Researcher: The target is an acyl carrier protein from Streptomycetaceae.

Target sequence: MQPEFDEVEIRRLVTKQVESLTGTSAGEDDDLFDLGLTSANAALLSTWIEATFGVPVTMRTVFERPEIGLLVAAIAQPPGGGDRT

Starting minibinder sequence: PPVSSDEILRFMMDQLLLFEQGVPAERIVELMAARAREHGSRALRRFRELFRRLVRRGASPREVQRGFRRLWKRLQ

Computed backbone of the complex, before any changes:
Amino acid sequence: MQPEFDEVEIRRLVTKQVESLTGTSAGEDDDLFDLGLTSANAALLSTWIEATFGVPVTMRTVFERPEIGLLVAAIAQPPGGGDRT
Amino acid sequence: PPVSSDEILRFMMDQLLLFEQGVPAERIVELMAARAREHGSRALRRFRELFRRLVRRGASPREVQRGFRRLWKRLQ
Repeated sequence: MQPEFDEVEIRRLVTKQVESLTGTSAGEDDDLFDLGLTSANAALLSTWIEATFGVPVTMRTVFERPEIGLLVAAIAQPPGGGDRT
Repeated sequence: PPVSSDEILRFMMDQLLLFEQGVPAERIVELMAARAREHGSRALRRFRELFRRLVRRGASPREVQRGFRRLWKRLQ
């Protein structure tokens, strides 16, 4: 079981990994492919996210939502029906 | 049976990876054509047509990736 992560820690770790993969500073709203994320690195990022946080973020999610803020939200609030009442 | 949109996206990401790694564009076009015949997908045919146009104009792998992302958004 991976350690539980709050959103602040998720954002910090994801930002660090994205900057390592792209070689550049990345803001929450920057399009990662415009910053230089390759298709190979998108695959590595999705694999790393699942290994680190235990959340299955796919290459489709990275391709369609290529911003740190959106990825962090997907990791913190994975899709799925929760009982809210 | 129709190929799922996830399978199309995965295939297209694989082709972007091959192009980034320096696989000749004509080989990638052949792979796209074979996949489109195997599954009969209009989306794959549209991606192949886009790839050929971009490569003919000297597009870099990054420019091809951007074009594929734009086409994918329109197909959704």

Modeller: All structures and effects of sequence changes discussed here are computed predictions, not measurements.

Researcher: Is L17K, in the binder's first helix, expected to enhance or reduce affinity?

Modeller: Expected to do neither. Leucine rests against target A40, and lysine touches both A40 and S39. Its long hydrocarbon stem may stand in for leucine. The starting design remains the parent sequence, our best so far.

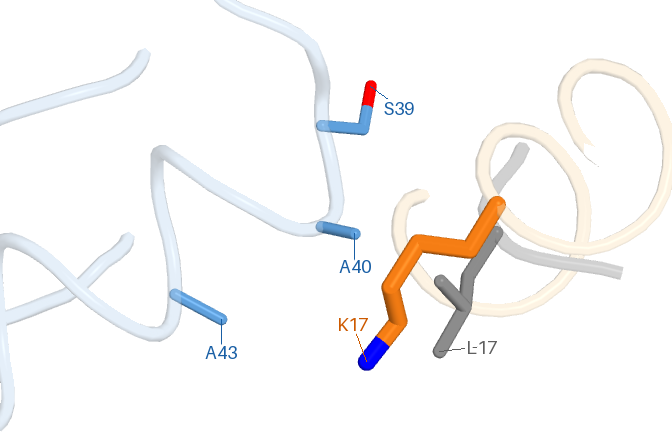
L17K near target S39, A40 and A43, with the old side chain gray, the new one orange and target residues blue. Dashes in these pictures mark polar contacts in a single prediction; the discussion ignores those that don't recur across predictions.

Researcher: Does Q65I, in the fourth helix, reduce predicted binding?

Modeller: No, binding holds in the model. Glutamine lies against target F33 and hydrogen-bonds to target S39 and the backbone of L37, a loop residue. Isoleucine keeps only the F33 contact, where its nonpolar surface may offset the lost bonds. Q65 stays.

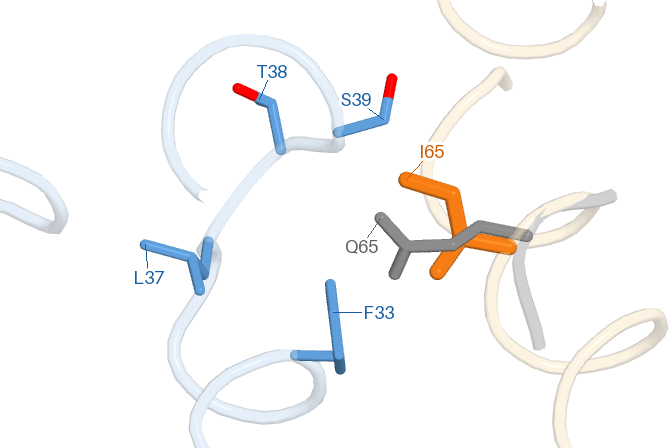
Q65I with target F33, L37, T38 and S39.

Researcher: True or false: D6E with L16A, both in the first helix, is predicted to boost affinity.

Modeller: False; predicted affinity goes down. In the parent sequence, D6 forms a salt bridge with target R60 and L16 touches target F63. Glutamate keeps the charge on a longer arm, while alanine removes most of a nonpolar side chain. The mutant cannot be placed reliably on the target, and this pair cannot show which substitution is responsible. Neither is kept.

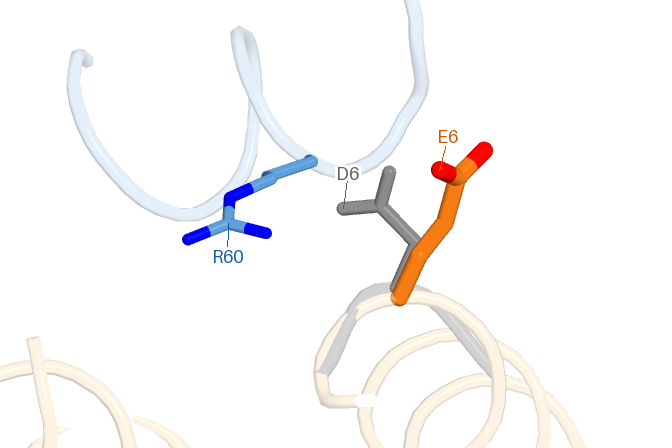
D6E beside target R60, with the mutant laid onto the parent's pose.

Researcher: Is L9F, also in the first helix, predicted to be favourable or unfavourable?

Modeller: Favourable. Leucine touches target R60 and F63, and phenylalanine extends that to M59. Binder L17 also gains contact with target S39. The larger ring probably covers this mostly nonpolar helical patch more fully. This mutant becomes the parent sequence.

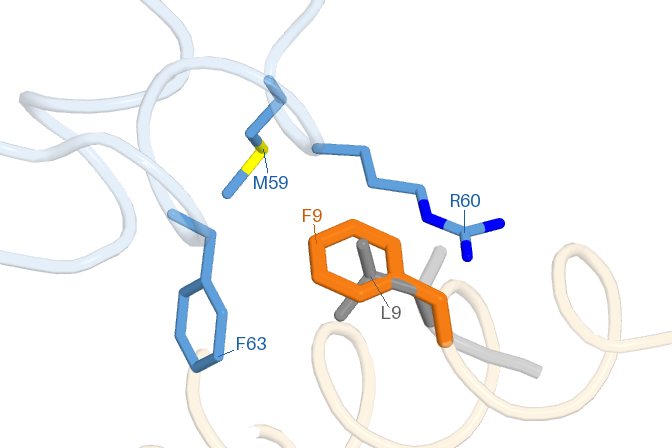
L9F with target M59, R60 and F63.

Researcher: How would you characterise the effect of L16A alone?

Modeller: Strongly unfavourable: predicted binding suffers greatly. Leucine sits against target F63, and with alanine the model finds no dependable binding arrangement. A methyl group is probably too short to cover the aromatic ring. L16 stays.

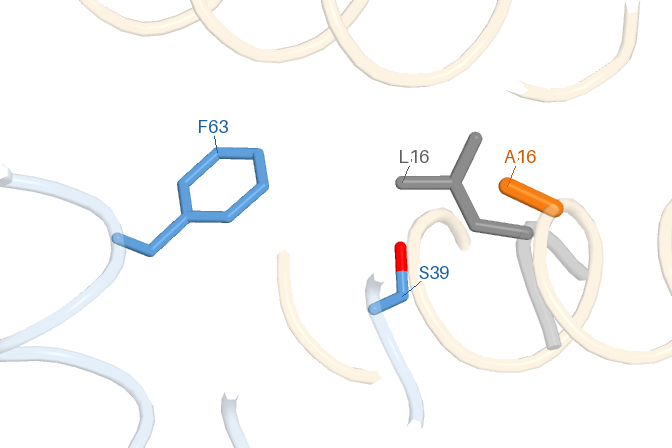
L16A near target S39 and F63, with the mutant laid onto the parent's pose.

Researcher: Would L17I be a step backward?

Modeller: No, a predicted step forward. Both side chains touch target S39 and A40, so the contacts do not explain the gain. Isoleucine branches closer to the backbone and may fit these small residues more snugly. I17 joins F9 in the parent sequence.

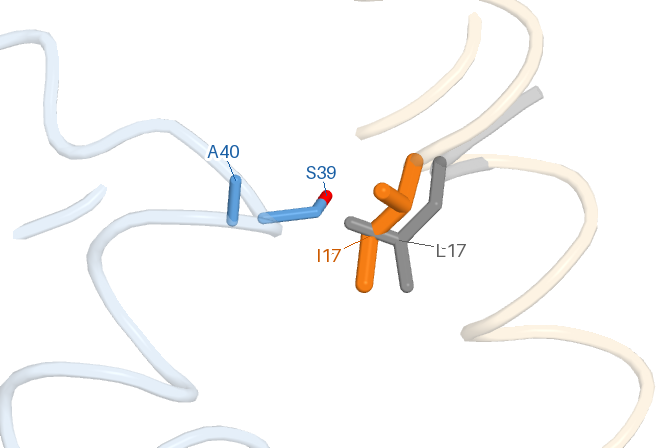
L17I with target S39 and A40.

Researcher: Should we expect E20M, in the first helix, to enhance or reduce affinity?

Modeller: Expect a large reduction. Glutamate nestles against target T38 and S39, hydrogen-bonding to the S39 side chain and the backbone of S39 and A40. Here a target loop runs into a helix, and exposed backbone NH groups at a helix start generally suit a carboxylate. Methionine has the length but no such acceptor, and the mutant's placement becomes uncertain. E20 stays.

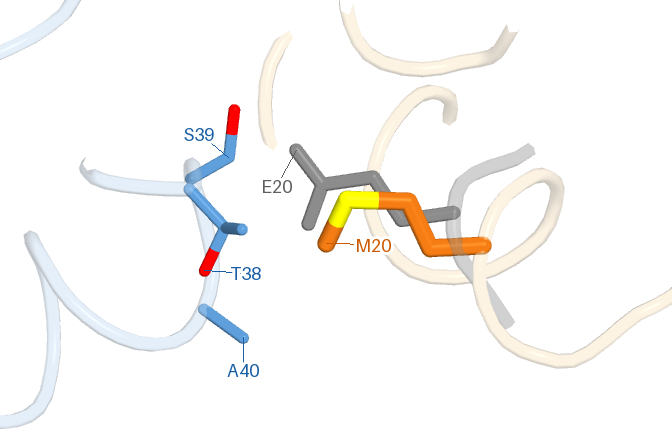
E20M with target T38, S39 and A40.

Researcher: Does R66V, in the fourth helix, reduce binding?

Modeller: Yes, it is predicted to. Arginine forms a salt bridge with target D34, whereas the short, uncharged valine makes no lasting contact with the target. Losing that charge pairing is the likely cost, so R66 stays.

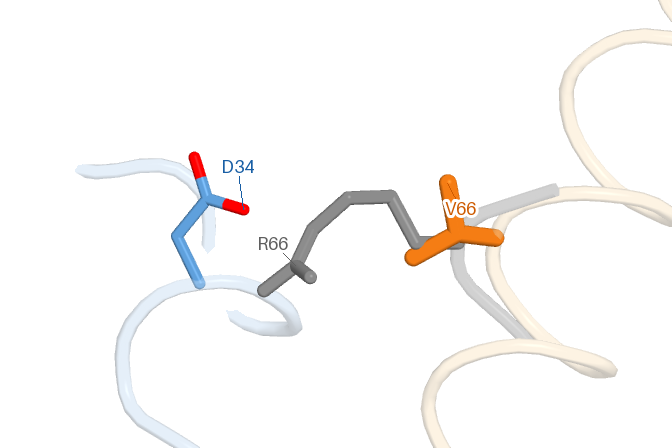
R66V with target D34.

Researcher: True or false: Q65F should boost affinity.

Modeller: False; predicted affinity falls sharply. Phenylalanine touches target F33 and F63 but gives up glutamine's hydrogen bonds to L37 and S39. Binder L16 also loses target F63, and binder E20 loses target T38. Isoleucine lacked the same bonds without penalty in an earlier parent, so the ring's bulk may be disturbing its neighbours. The substitution is dropped.

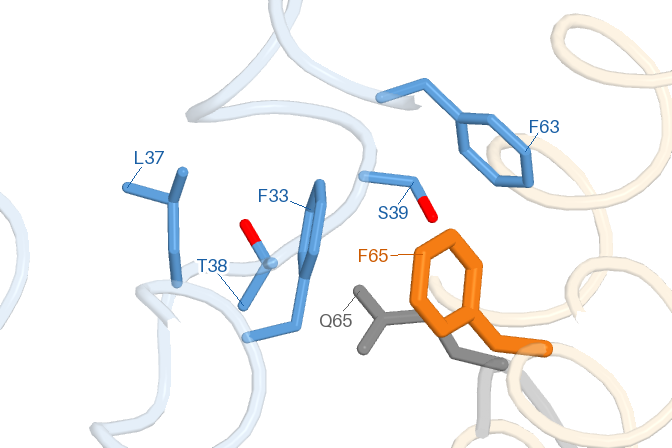
Q65F with target F33, L37, T38, S39 and F63.

Researcher: Is the reversion F9L favourable or unfavourable?

Modeller: Predicted to be unfavourable. Leucine still touches target R60 and F63 but no longer reaches M59. This supports the value of the larger ring, now with I17 present, and F9 stays.

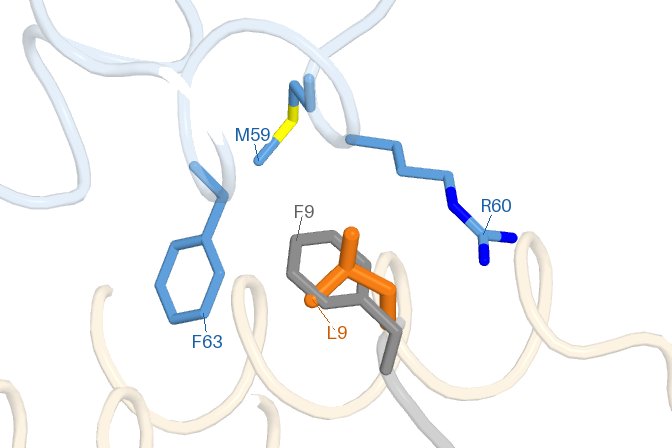
F9L with target M59, R60 and F63.

Researcher: Characterise the effect of L16K.

Modeller: Very unfavourable: modelled binding drops steeply. Leucine's contact with target F63 gives way to a complex too uncertain to read. Lysine is long enough, but its charged tip probably suits this nonpolar spot poorly. L16 stays.

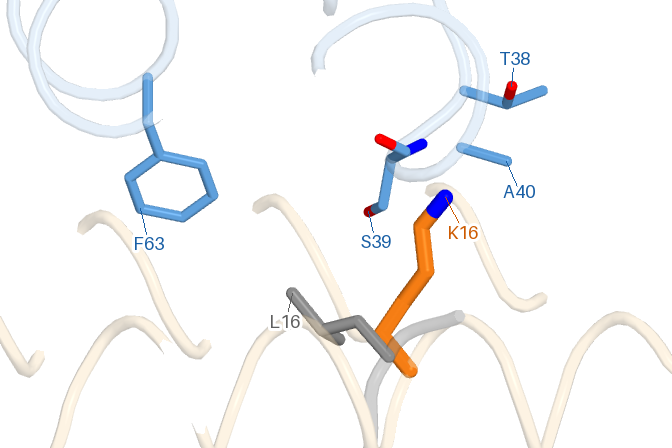
L16K near target T38, S39, A40 and F63, with the mutant laid onto the parent's pose.

Researcher: Would R62K with R69L, both in the fourth helix, be a step backward?

Modeller: Yes, predicted binding worsens greatly. R62 hydrogen-bonds to the backbone of target D34, while lysine only grazes F33 and D34. R69 forms salt bridges with target D31 and D34 and lies against F33 and F63; leucine keeps only the contacts with the rings. Binder L16 also loses target F63. The lost polar interactions plausibly matter, but the two substitutions cannot be separated. Both arginines stay.

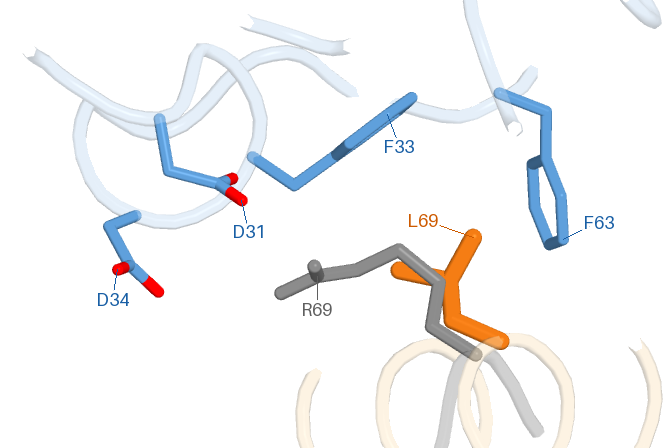
R69L with target D31, F33, D34 and F63.

Researcher: Is F9E expected to enhance or reduce affinity?

Modeller: Expected to reduce it greatly. Glutamate gains a salt bridge with target R60 but abandons M59 and F63. Elsewhere, binder S5 and W72 lose their hydrogen bonds to target R60 and E64 respectively, and binder M13 loses target S39. A charge pair apparently cannot replace nonpolar coverage here. F9 stays.

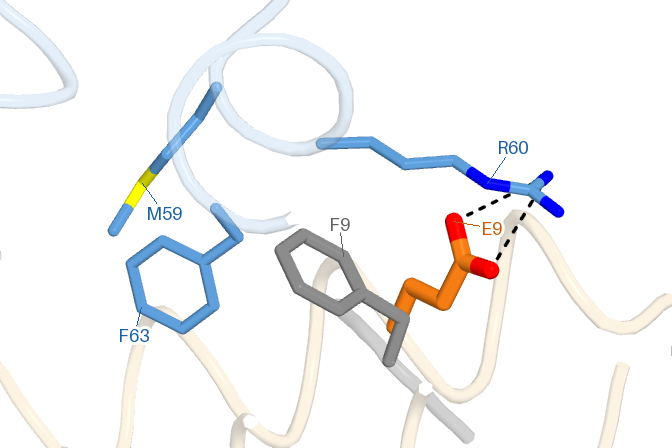
F9E with target M59, R60 and F63.

Researcher: Does E20A reduce binding?

Modeller: Yes, severely, according to the prediction. Alanine cannot make glutamate's hydrogen bonds to target S39 and A40, and no reliable docking emerges. Long and short nonpolar replacements both fare badly, which points to the carboxylate as the important feature. E20 stays.

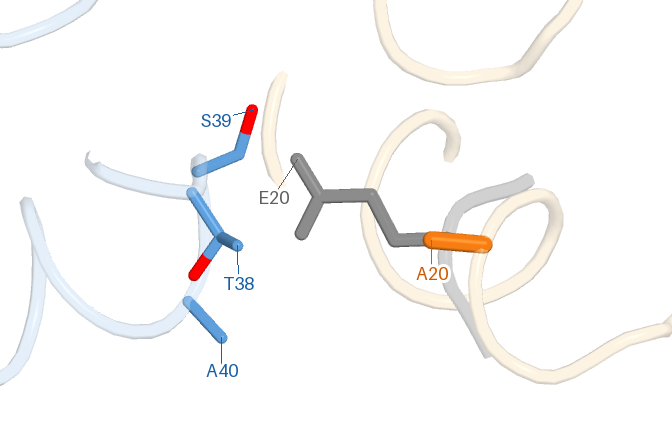
E20A with target T38, S39 and A40.

Researcher: True or false: R27E with A34P, both in the binder's second helix, would boost affinity.

Modeller: True, predicted affinity goes up. Neither position holds a contact with the target before or after, though binder L16 now also touches target S39. The charge reversal or the proline, which tends to bend or break helices, might shift the binder's shape. The contacts do not establish a cause, and neither substitution can be credited alone. Both enter the parent sequence.

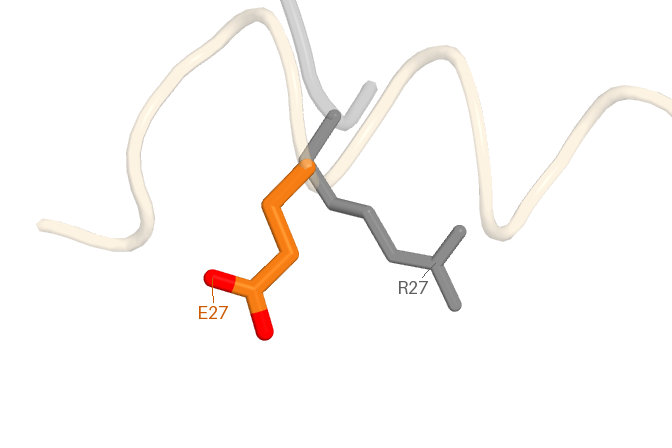
R27E, with no target residue close enough to be drawn.

Researcher: Is L16H favourable or unfavourable?

Modeller: Predicted to be strongly unfavourable. Leucine lies against target S39 and F63. Histidine hydrogen-bonds to S39 but leaves F63, and binder I17 loses target A40. Together with alanine and lysine, this suggests the position needs a sizeable nonpolar side chain. L16 stays.

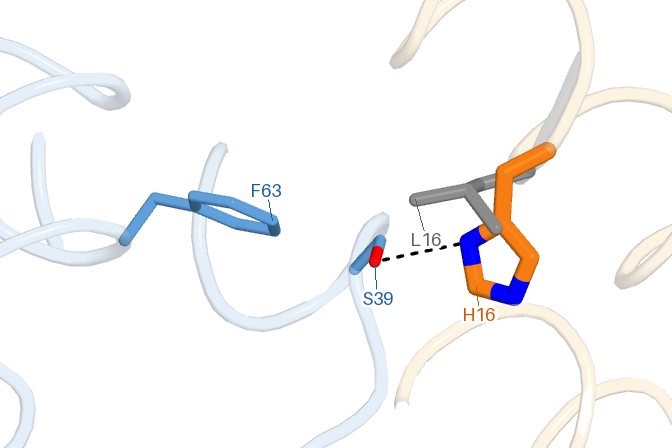
L16H with target S39 and F63.

Researcher: Characterise the effect of E20Q together with Q76M, at the binder's C-terminus.

Modeller: Highly unfavourable: predicted binding suffers badly. Q20 still touches target S39 and bonds to the A40 backbone, but loses T38 and the hydrogen bonds to S39. M76 gives up glutamine's hydrogen bond to target R60 and finds no stable partner. Binder Q65 gains a bond to the target's S39 backbone, while binder I17 loses target A40. The result fits a need for charge at position 20, but Q76M may contribute. Neither is kept.

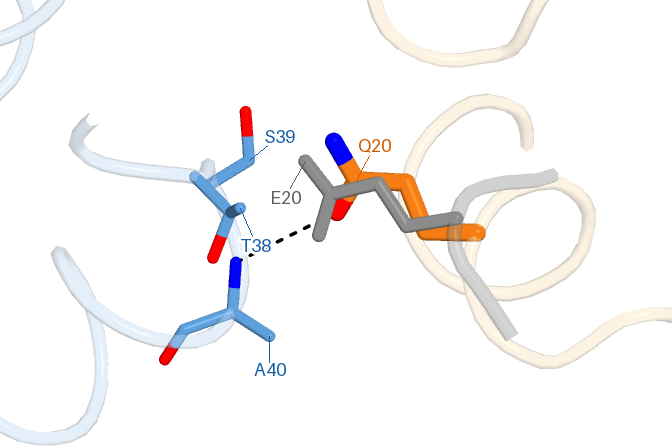
E20Q with target T38, S39 and A40.

Researcher: Would Q65N be a step backward?

Modeller: Yes, predicted binding worsens a great deal. The shorter asparagine keeps the contact with target F33 and the hydrogen bond to S39, but misses the L37 backbone. Binder L16 also loses target S39. The missing bond alone is a weak explanation, since isoleucine lacked it too, albeit in the starting design. Shape and nonpolar surface may matter as well. Q65 stays.

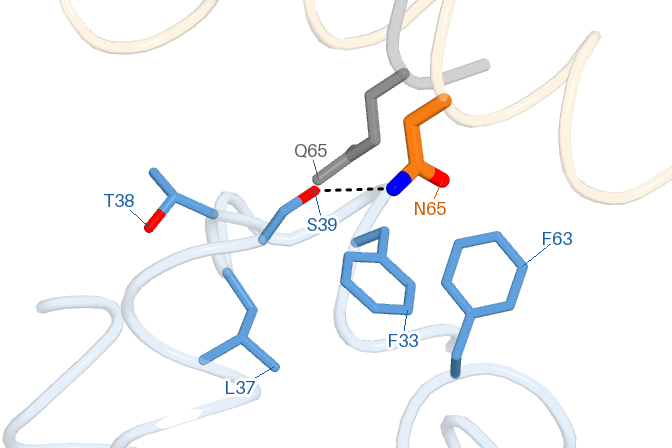
Q65N with target F33, L37, T38, S39 and F63.

Researcher: Which design is best overall?

Modeller: The one carrying L9F, L17I, R27E and A34P. It is predicted to bind far better than the starting design, with a confidently modelled interface.

Final sequence: PPVSSDEIFRFMMDQLILFEQGVPAEEIVELMAPRAREHGSRALRRFRELFRRLVRRGASPREVQRGFRRLWKRLQ

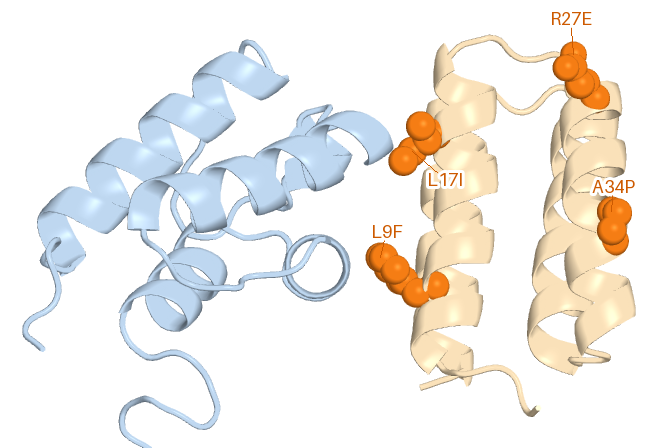
The final complex, with the target pale blue, the binder pale orange and side chains that differ from the start as orange spheres.

Researcher: What does this target want from a binder?

Modeller: The predictions favor nonpolar coverage of target F63 and its surroundings, mainly from the binder's first helix. That means a large ring at position 9 that reaches target M59, leucine at 16, and isoleucine at 17 against target S39 and A40. Binder M12, M13 and W72 also touch F63, though none is varied here.

They also favor glutamate at 20, hydrogen-bonding to target S39 and A40, and glutamine at 65 beside target F33, L37 and S39, although isoleucine is tolerated there in the starting design. Arginines belong on the fourth helix, facing target D31 and D34. Of these, R69 keeps a salt bridge in the final model, while the case for R62 and R66 comes from earlier parents. Binder S5, D6 and Q76 offer polar partners to target R60, but their individual worth is untested. E27 and P34 are favored only as a pair, away from the interface.

The predictions argue against charge at 9, small or polar side chains at 16, nonpolar ones at 20, and phenylalanine or asparagine at 65. As F9E and L16H suggest, a new salt bridge or hydrogen bond is a poor trade for contact with target F63.